# A nanobody against ferrous iron transport protein A

We begin with a nanobody modelled against ferrous iron transport protein A from Anaerospora, meeting it with all three CDR loops and part of its framework.

The starting nanobody: EVQLVESGGGLVQAGGSLRLSCVASGITISDRTLAWYRQPPGNERDWVATIAGRSTFYADSVKGRFTVSRDNAKNTLYLQMNSLEPEDTATYYCWDYDYDIWGQGTLVTVSS

The target: MDDVMPLTLLKRGDKAIVASLEPLTAAHFSKLSAFGILPDVLVCVVQSSPAVILQIDYTKVALDRRIAQGIMVVKLRK

Structure prediction before any mutation:
Amino acid sequence: MDDVMPLTLLKRGDKAIVASLEPLTAAHFSKLSAFGILPDVLVCVVQSSPAVILQIDYTKVALDRRIAQGIMVVKLRK
Amino acid sequence: EVQLVESGGGLVQAGGSLRLSCVASGITISDRTLAWYRQPPGNERDWVATIAGRSTFYADSVKGRFTVSRDNAKNTLYLQMNSLEPEDTATYYCWDYDYDIWGQGTLVTVSS
């Protein structure tokens, strides 16, 4: 079984699959889904601080760190 | 006015158990997303567990040993910690997702 963790534990260059968005409020869920952040989507961390910047396919998305703490992911190894 | 206050930390031998409490005031914890984090001495704050509605999530290092739960009647979040190891030594913090607030922390020291 792969480890689930908040997105904010990832470092620059890490890749992960979104596992759950259940921790988010409804408003944050709606915002993230509009950016294509959904379960089973691959994300790559471009920046972890001061804001989280994710690469999703050809799009970069900037997130508040608090919101990113509500995105549960499985870190890809290798 | 919204506060989270942790308690239940202390000194315990390896293999022992502790239950941490996080009492909330100014908010009702039912159905909220809350989490436990910990900060080992000299290290950054690490994630331990999250409870979101009825779903729970655990860091791999604590899975099977720690259980997060809430008691809505007491407005309290719990972290039951079993089979404690020296590596579990840290200050434990309670966090509320929606308000983005932290408690002051409670120290857990696990001796070998």

With each chain numbered sequentially, the binder's Thr33 in CDR1 and Ala52 and Ser55 in CDR2 gathered around the target's Glu22–Pro23 loop. The binder's Trp47 and Phe57 covered a largely nonpolar patch around target Met72, while CDR3 lay against the target helix carrying Arg66 and Gln69. Every structure and outcome here was computed, and none was measured in a laboratory.

## 1. Tyrosine 97 to methionine, aspartate 98 to glutamate

In CDR3, Tyr97 lay between the target's loop and helix, hydrogen-bonding to its His28, while Asp98 made a backbone hydrogen bond with target Arg66. The double substitution enhanced predicted affinity and was kept. Met97 lost the His28 bond but still touched target Leu24, Arg66 and Gly70, and Glu98 reached target Thr25. Neither mutation can be credited alone.

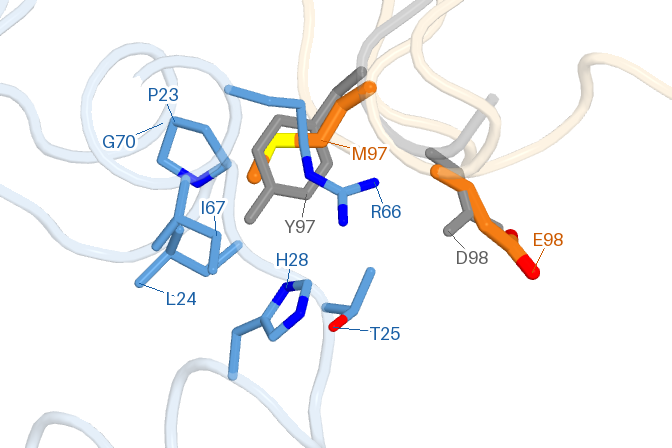
Tyrosine 97 to methionine and aspartate 98 to glutamate, with old side chains gray, new ones orange, and target residues including Thr25, His28 and Arg66 blue. Each close-up shows one of several predicted models, with close polar atoms joined by dashes; the description keeps to bonds found in a majority of the models.

## 2. Glycine 53 to histidine

Gly53, in CDR2, had no lasting contact with the target. Introduced into the best design so far, histidine produced a gain in predicted binding and was carried forward. It only grazed target Glu22, but the neighbouring Arg54 gained a backbone hydrogen bond there. Replacing a flexible glycine may have steadied the loop.

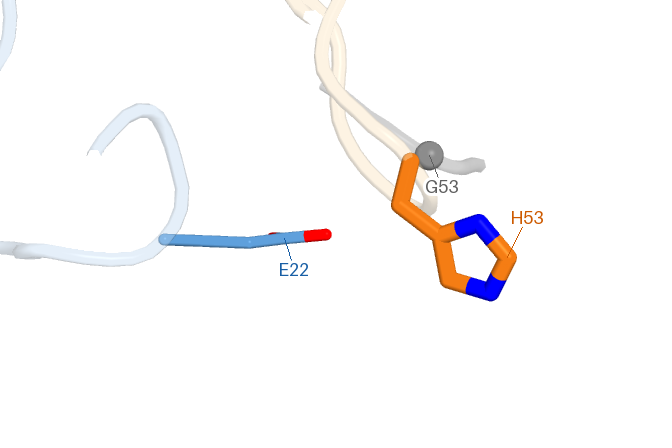
Glycine 53 to histidine, beside target Glu22.

## 3. Arginine 54 to serine

Arg54 now held that backbone bond with target Glu22. Serine seemed to diminish modelled affinity, so arginine stayed. Ser54 scarcely reached the glutamate, and although the binder's His53 settled against it, that perhaps could not repay the lost bond.

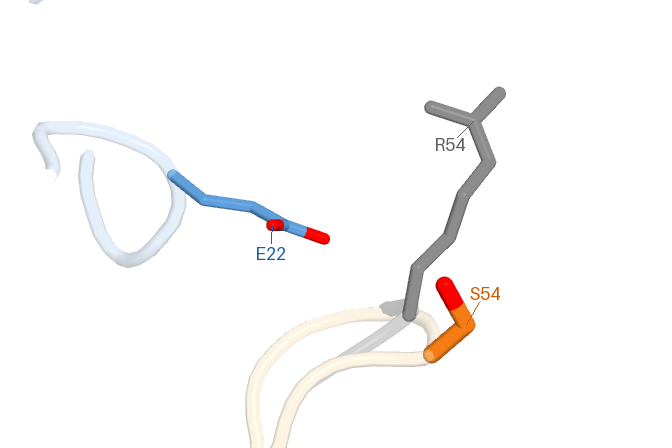
Arginine 54 to serine, beside target Glu22.

## 4. Threonine 33 to serine, arginine 54 to serine, tyrosine 58 to tryptophan, tryptophan 95 to asparagine

Thr33 hydrogen-bonded to the backbone of target Pro23, and Arg54 to target Glu22. Tyr58 brushed target Val4, and Trp95 rested on target Gln69. After these mutations, the binder showed a predicted gain in affinity, and all four were kept.

Ser33 and Trp58 behaved like their predecessors. This time Ser54 kept the backbone bond and added a side-chain bond to Glu22. The binder's Asn95 and Tyr37 bonded to Gln69, and its Thr50 met target Pro23 and Met72, though Met97 left target Leu24 and Gly70. Better polar pairing may have helped, but since Ser54 alone had hurt, its value probably depended on its surroundings.

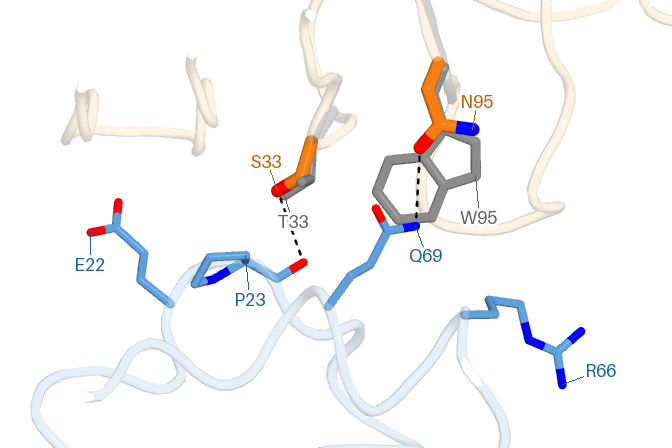
Threonine 33 to serine and tryptophan 95 to asparagine, with target Pro23 and Gln69.

## 5. Threonine 50 to valine, serine 54 to leucine

In CDR2, Thr50 sat against target Pro23 and Met72, and Ser54 bonded to target Glu22. These substitutions greatly reduced predicted affinity and were dropped. Val50 kept the packing, but Leu54 retained only the backbone bond, and the binder's Asn95 lost its bond to target Gln69. Removing either hydroxyl could have been costly.

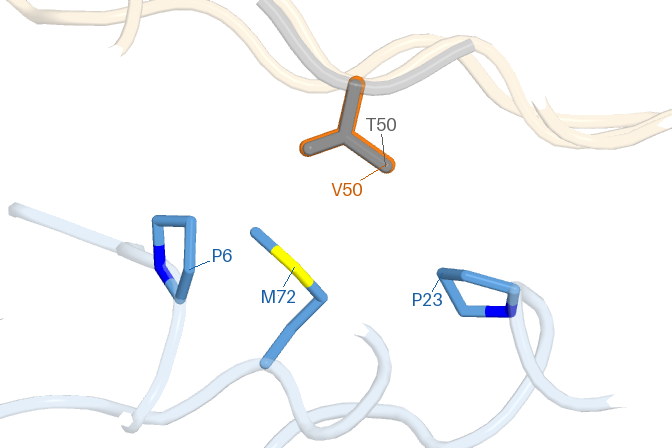
Threonine 50 to valine, with target Pro6, Pro23 and Met72.

## 6. Phenylalanine 57 to tyrosine

Phe57 lay across target Val4, Ser20 and Met72. Tyrosine produced no net change in computed binding, so phenylalanine remained. The ring still covered Val4 and Met72, and the new hydrogen bond to Ser20 may merely have offset the cost of taking a hydroxyl out of water.

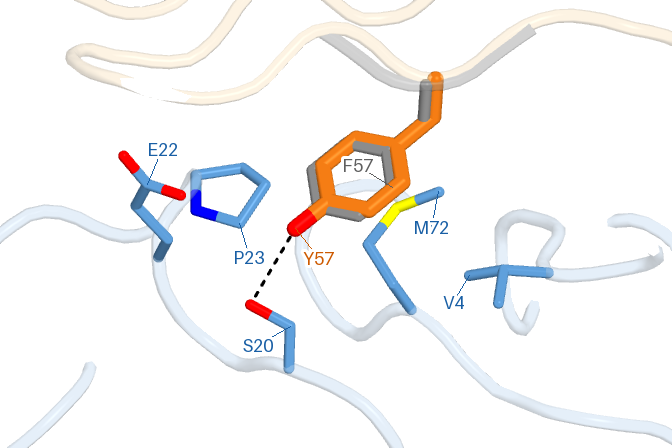
Phenylalanine 57 to tyrosine, with target Val4, Ser20 and Met72.

## 7. Serine 55 to phenylalanine, phenylalanine 57 to asparagine

Ser55 hydrogen-bonded to target Glu22, while Phe57 covered the nonpolar patch. The pair seemed to diminish predicted affinity severely and was discarded. The binder could no longer be placed reliably, so we can only infer a mismatch: a greasy ring offered to a charge, and a polar amide to a greasy surface.

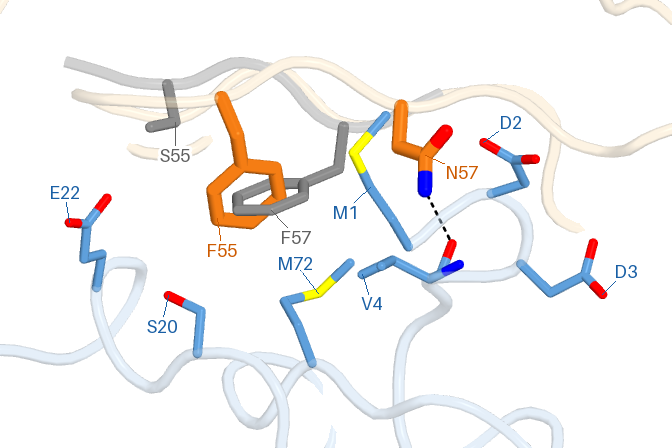
Serine 55 to phenylalanine and phenylalanine 57 to asparagine, with target Val4, Glu22 and Met72.

## 8. Serine 55 to tyrosine

Here Ser55, with its backbone and side-chain bonds to target Glu22, was changed alone. Afterward the binder showed a large predicted loss in affinity, and serine stayed. Tyr55 merely leaned on the glutamate, and the binder's Ser54 lost its bonds too, suggesting that bulk disturbed the whole turn.

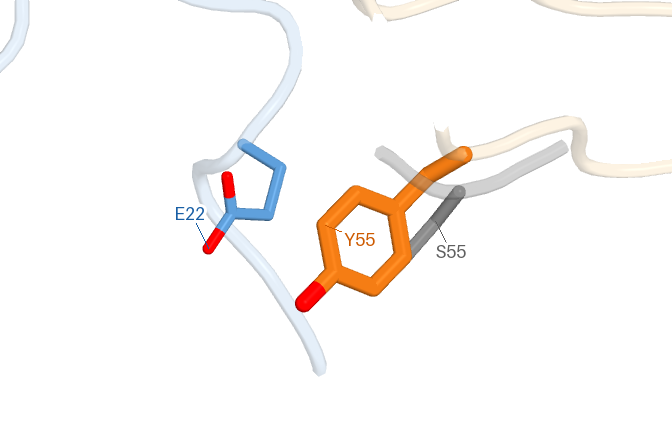
Serine 55 to tyrosine, beside target Glu22.

## 9. Serine 33 to threonine

Ser33 touched target Pro23 and bonded to its backbone. Restoring threonine reduced predicted affinity, so serine was retained. Those contacts survived, but the binder's Thr50 left target Met72 and its Phe57 met Pro23. The extra methyl group may have nudged the surfaces out of register.

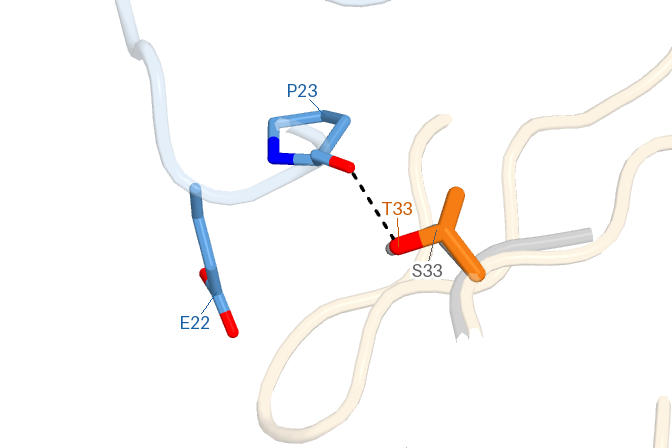
Serine 33 to threonine, with target Glu22 and Pro23.

## 10. Alanine 52 to asparagine

Ala52 nestled against target Glu22 and Pro23. Asparagine produced a large loss in modelled binding and was rejected. It hardly touched either residue, and the binder's Ser54 and Ser55 both lost hydrogen bonding to Glu22. There was probably room for only a small side chain.

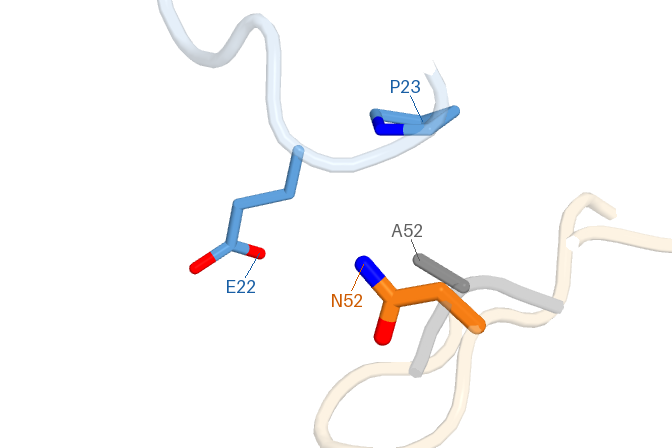
Alanine 52 to asparagine, with target Glu22 and Pro23.

## 11. Threonine 50 to aspartate, serine 54 to arginine

Thr50 contacted target Pro23 and Met72, and Ser54 held target Glu22. These mutations seemed to diminish predicted affinity sharply and were set aside. No dependable arrangement of the complex emerged. Since earlier designs had accommodated Arg54, suspicion falls on aspartate's charge against a nonpolar surface, though this variant did not isolate it.

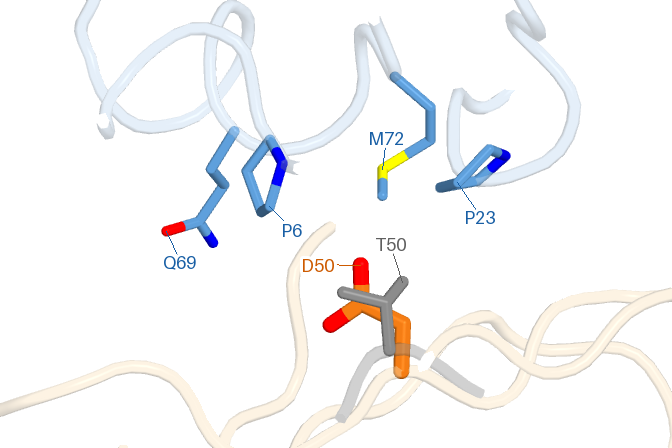
Threonine 50 to aspartate, with target Pro6, Pro23 and Met72.

## 12. Tyrosine 99 to threonine

Tyr99, in CDR3, only skimmed target Arg66. After the mutation, the binder showed a predicted gain in affinity and became the best design so far. Thr99 was just as peripheral, but the binder's Met97 gained packing on target Pro23 and a backbone bond with target Gln69, which lost its bonds to Tyr37 and Asn95. The benefit may have come indirectly, from CDR3 resettling.

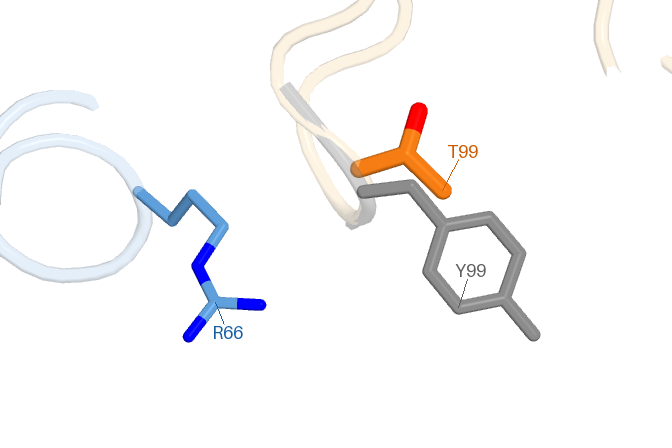
Tyrosine 99 to threonine, beside target Arg66.

## 13. Serine 33 to asparagine, alanine 52 to serine, serine 55 to isoleucine, aspartate 100 to serine

Ser33, Ala52 and Ser55 held the target's Glu22–Pro23 loop, and Asp100 formed a salt bridge with target Arg65. The substitutions greatly reduced computed affinity, and none was kept. Asn33 preserved its contacts, but Ser52 drew away, Ile55 made no hydrogen bond, and the salt bridge vanished. Weakening both the loop and helix contacts plausibly explains the loss.

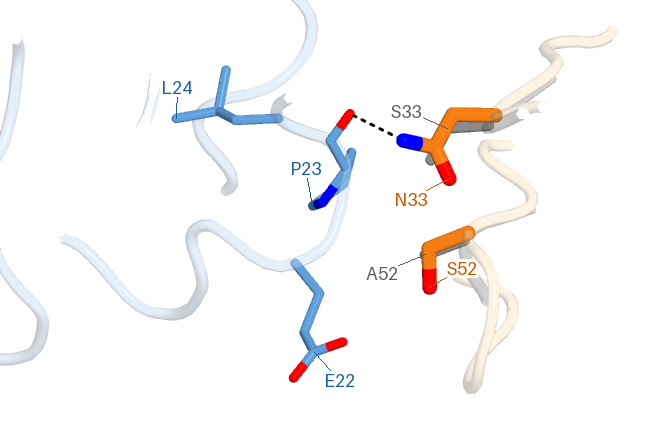
Serine 33 to asparagine and alanine 52 to serine, with target Glu22, Pro23 and Leu24.

## 14. Serine 33 to alanine, serine 54 to arginine, phenylalanine 57 to tyrosine, glutamate 98 to proline

Ser33 and Ser54 bonded to the target loop, Phe57 covered the nonpolar patch, and Glu98 touched target Thr25. Together the mutations produced no net change in predicted binding and were not adopted. The serines' side-chain bonds disappeared, Tyr57 bonded to target Ser20, and most packing persisted. Those serine bonds were perhaps dispensable, or compensated for.

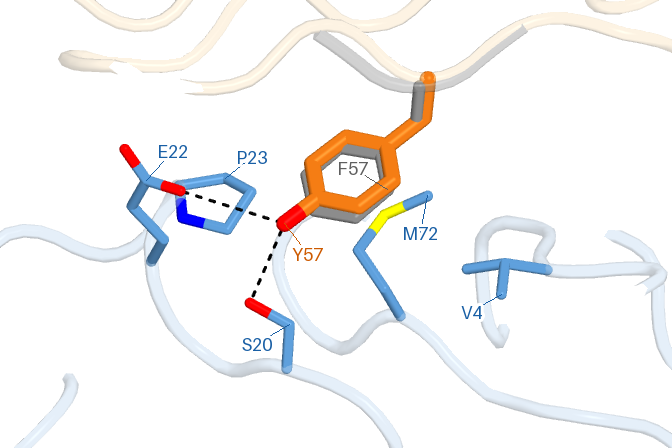
Phenylalanine 57 to tyrosine, with target Val4, Ser20 and Met72.

## 15. Phenylalanine 57 to aspartate

Phe57 still rested on target Val4, Ser20 and Met72. Aspartate seemed to diminish modelled affinity greatly, so the ring stayed. Asp57 reached Val4 and Met72, but the binder's Ser55 lost its backbone bond with target Glu22. A carboxylate was probably a poor match for a nonpolar patch near a glutamate.

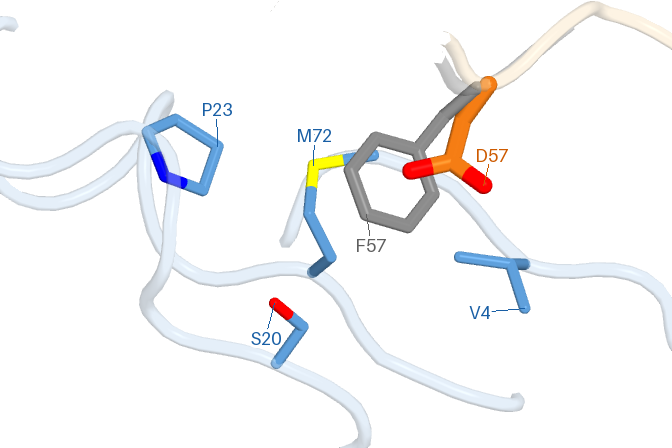
Phenylalanine 57 to aspartate, with target Val4, Ser20 and Met72.

## 16. Glutamate 98 to alanine, aspartate 100 to tyrosine

Glu98 lay against target Thr25, while Asp100 paired with target Arg65 and touched Arg66. After these mutations, predicted affinity was level with the best design so far, which was left unchanged. Ala98 made little contact, and Tyr100 exchanged the salt bridge for a hydrogen bond to target His28. The binder's Tyr37 and Asn95 also regained target Gln69, so gains and losses may have cancelled.

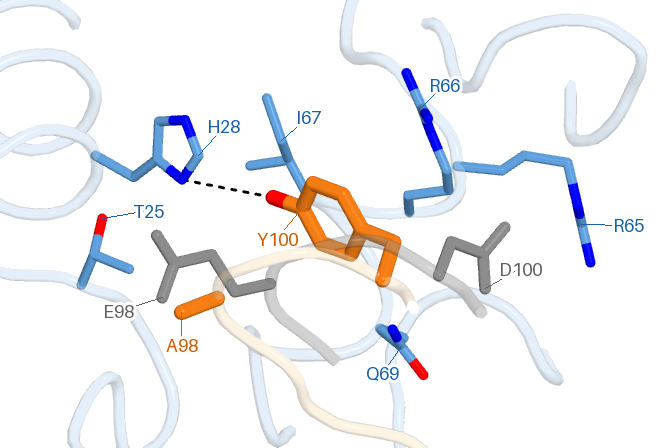
Glutamate 98 to alanine and aspartate 100 to tyrosine, with target Thr25, His28, Arg65 and Arg66.

## 17. Threonine 50 to isoleucine, serine 54 to histidine, asparagine 95 to tyrosine, glutamate 98 to aspartate

Thr50 met target Pro23 and Met72, Ser54 bonded to target Glu22, Asn95 grazed the target helix, and Glu98 touched target Thr25. The substitutions strongly reduced predicted affinity and were dropped. Ile50 added contact with target Pro6 and Tyr95 bonded to target Gln69, but His54 kept only the backbone bond, and the binder's Tyr37 and Asp100 lost their bonds to target Arg65. Larger side chains may have pushed their neighbours out of place.

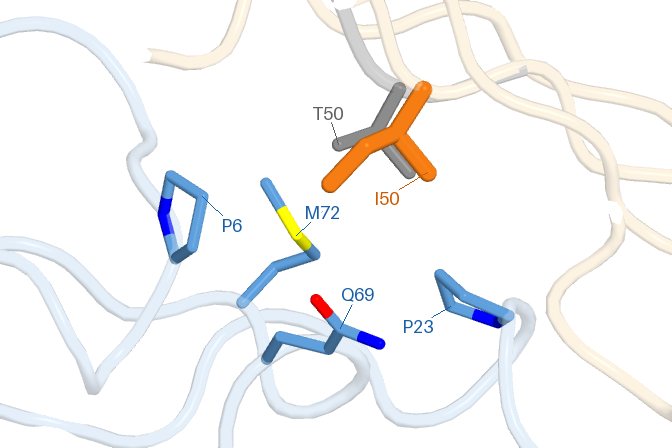
Threonine 50 to isoleucine, with target Pro6, Pro23 and Met72.

## 18. Histidine 53 to glycine, methionine 97 to glycine

His53 made a backbone bond with target Glu22, and Met97 spanned target Pro23 and Gln69. The glycines produced a large loss in expected binding and were rejected. The binder's placement became uncertain, leaving no contacts to interpret, though looser loops and lost methionine packing are plausible causes.

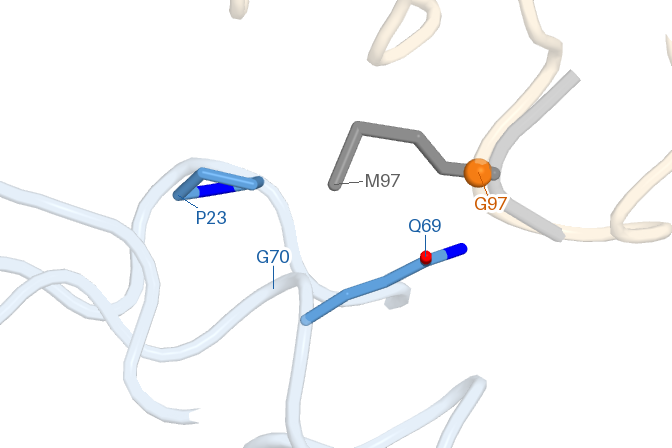
Methionine 97 to glycine, with target Pro23, Gln69 and Gly70.

## 19. Threonine 50 to leucine, serine 54 to proline, serine 55 to arginine, phenylalanine 57 to tyrosine

Thr50 and Phe57 both touched target Met72, while the serines held target Glu22. This combination seemed to diminish predicted affinity steeply and was discarded. It gave no trustworthy structure of the complex. Tyr57 alone had been neutral, so the others are likelier causes: proline lacks a backbone amide hydrogen, and leucine and arginine add bulk.

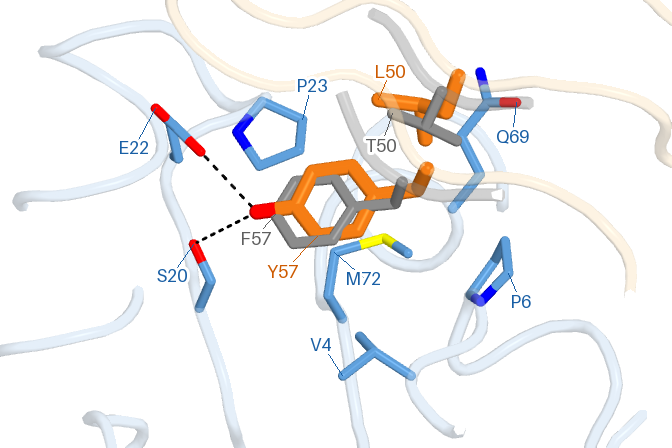
Threonine 50 to leucine and phenylalanine 57 to tyrosine, with target Val4, Ser20, Pro23 and Met72.

## What this target wants from a binder

The best design overall was variant 12, with a confidently modelled interface and far better predicted binding than the start. It carried the new residues Ser33, His53, Ser54, Trp58, Asn95, Met97, Glu98 and Thr99.

Its sequence: EVQLVESGGGLVQAGGSLRLSCVASGITISDRSLAWYRQPPGNERDWVATIAHSSTFWADSVKGRFTVSRDNAKNTLYLQMNSLEPEDTATYYCNDMETDIWGQGTLVTVSS

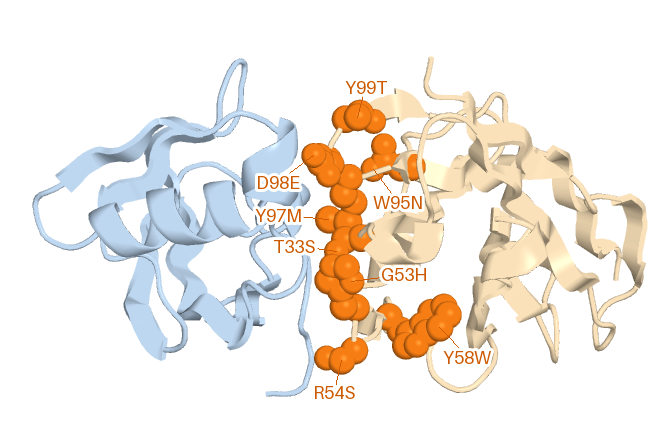
The final complex, with the target pale blue, the binder pale orange, and side chains that differ from the start as orange spheres.

Above all, the predictions favor a compact CDR2 turn that hydrogen-bonds to target Glu22, with alanine at binder position 52, histidine over glycine at 53, and serine at 55. Position 54 accepted serine or arginine, depending on context. Beside target Pro23, they favor a small residue at 33 and threonine at 50, although 50 was never changed alone.

Over the target's Val4 and Met72, they favor phenylalanine or tyrosine at 57, alongside the framework's Trp47. Toward the target helix, the favored design paired Met97 with Thr99. Positions 98 and 100 were more forgiving, and even the salt bridge to target Arg65 could be traded.

The predictions argue against bulk at 52 or 55, negative charge at 57 and probably at 50, and glycines at 53 and 97 together. Variants that added contacts while disturbing the hold on target Glu22 generally fared worse.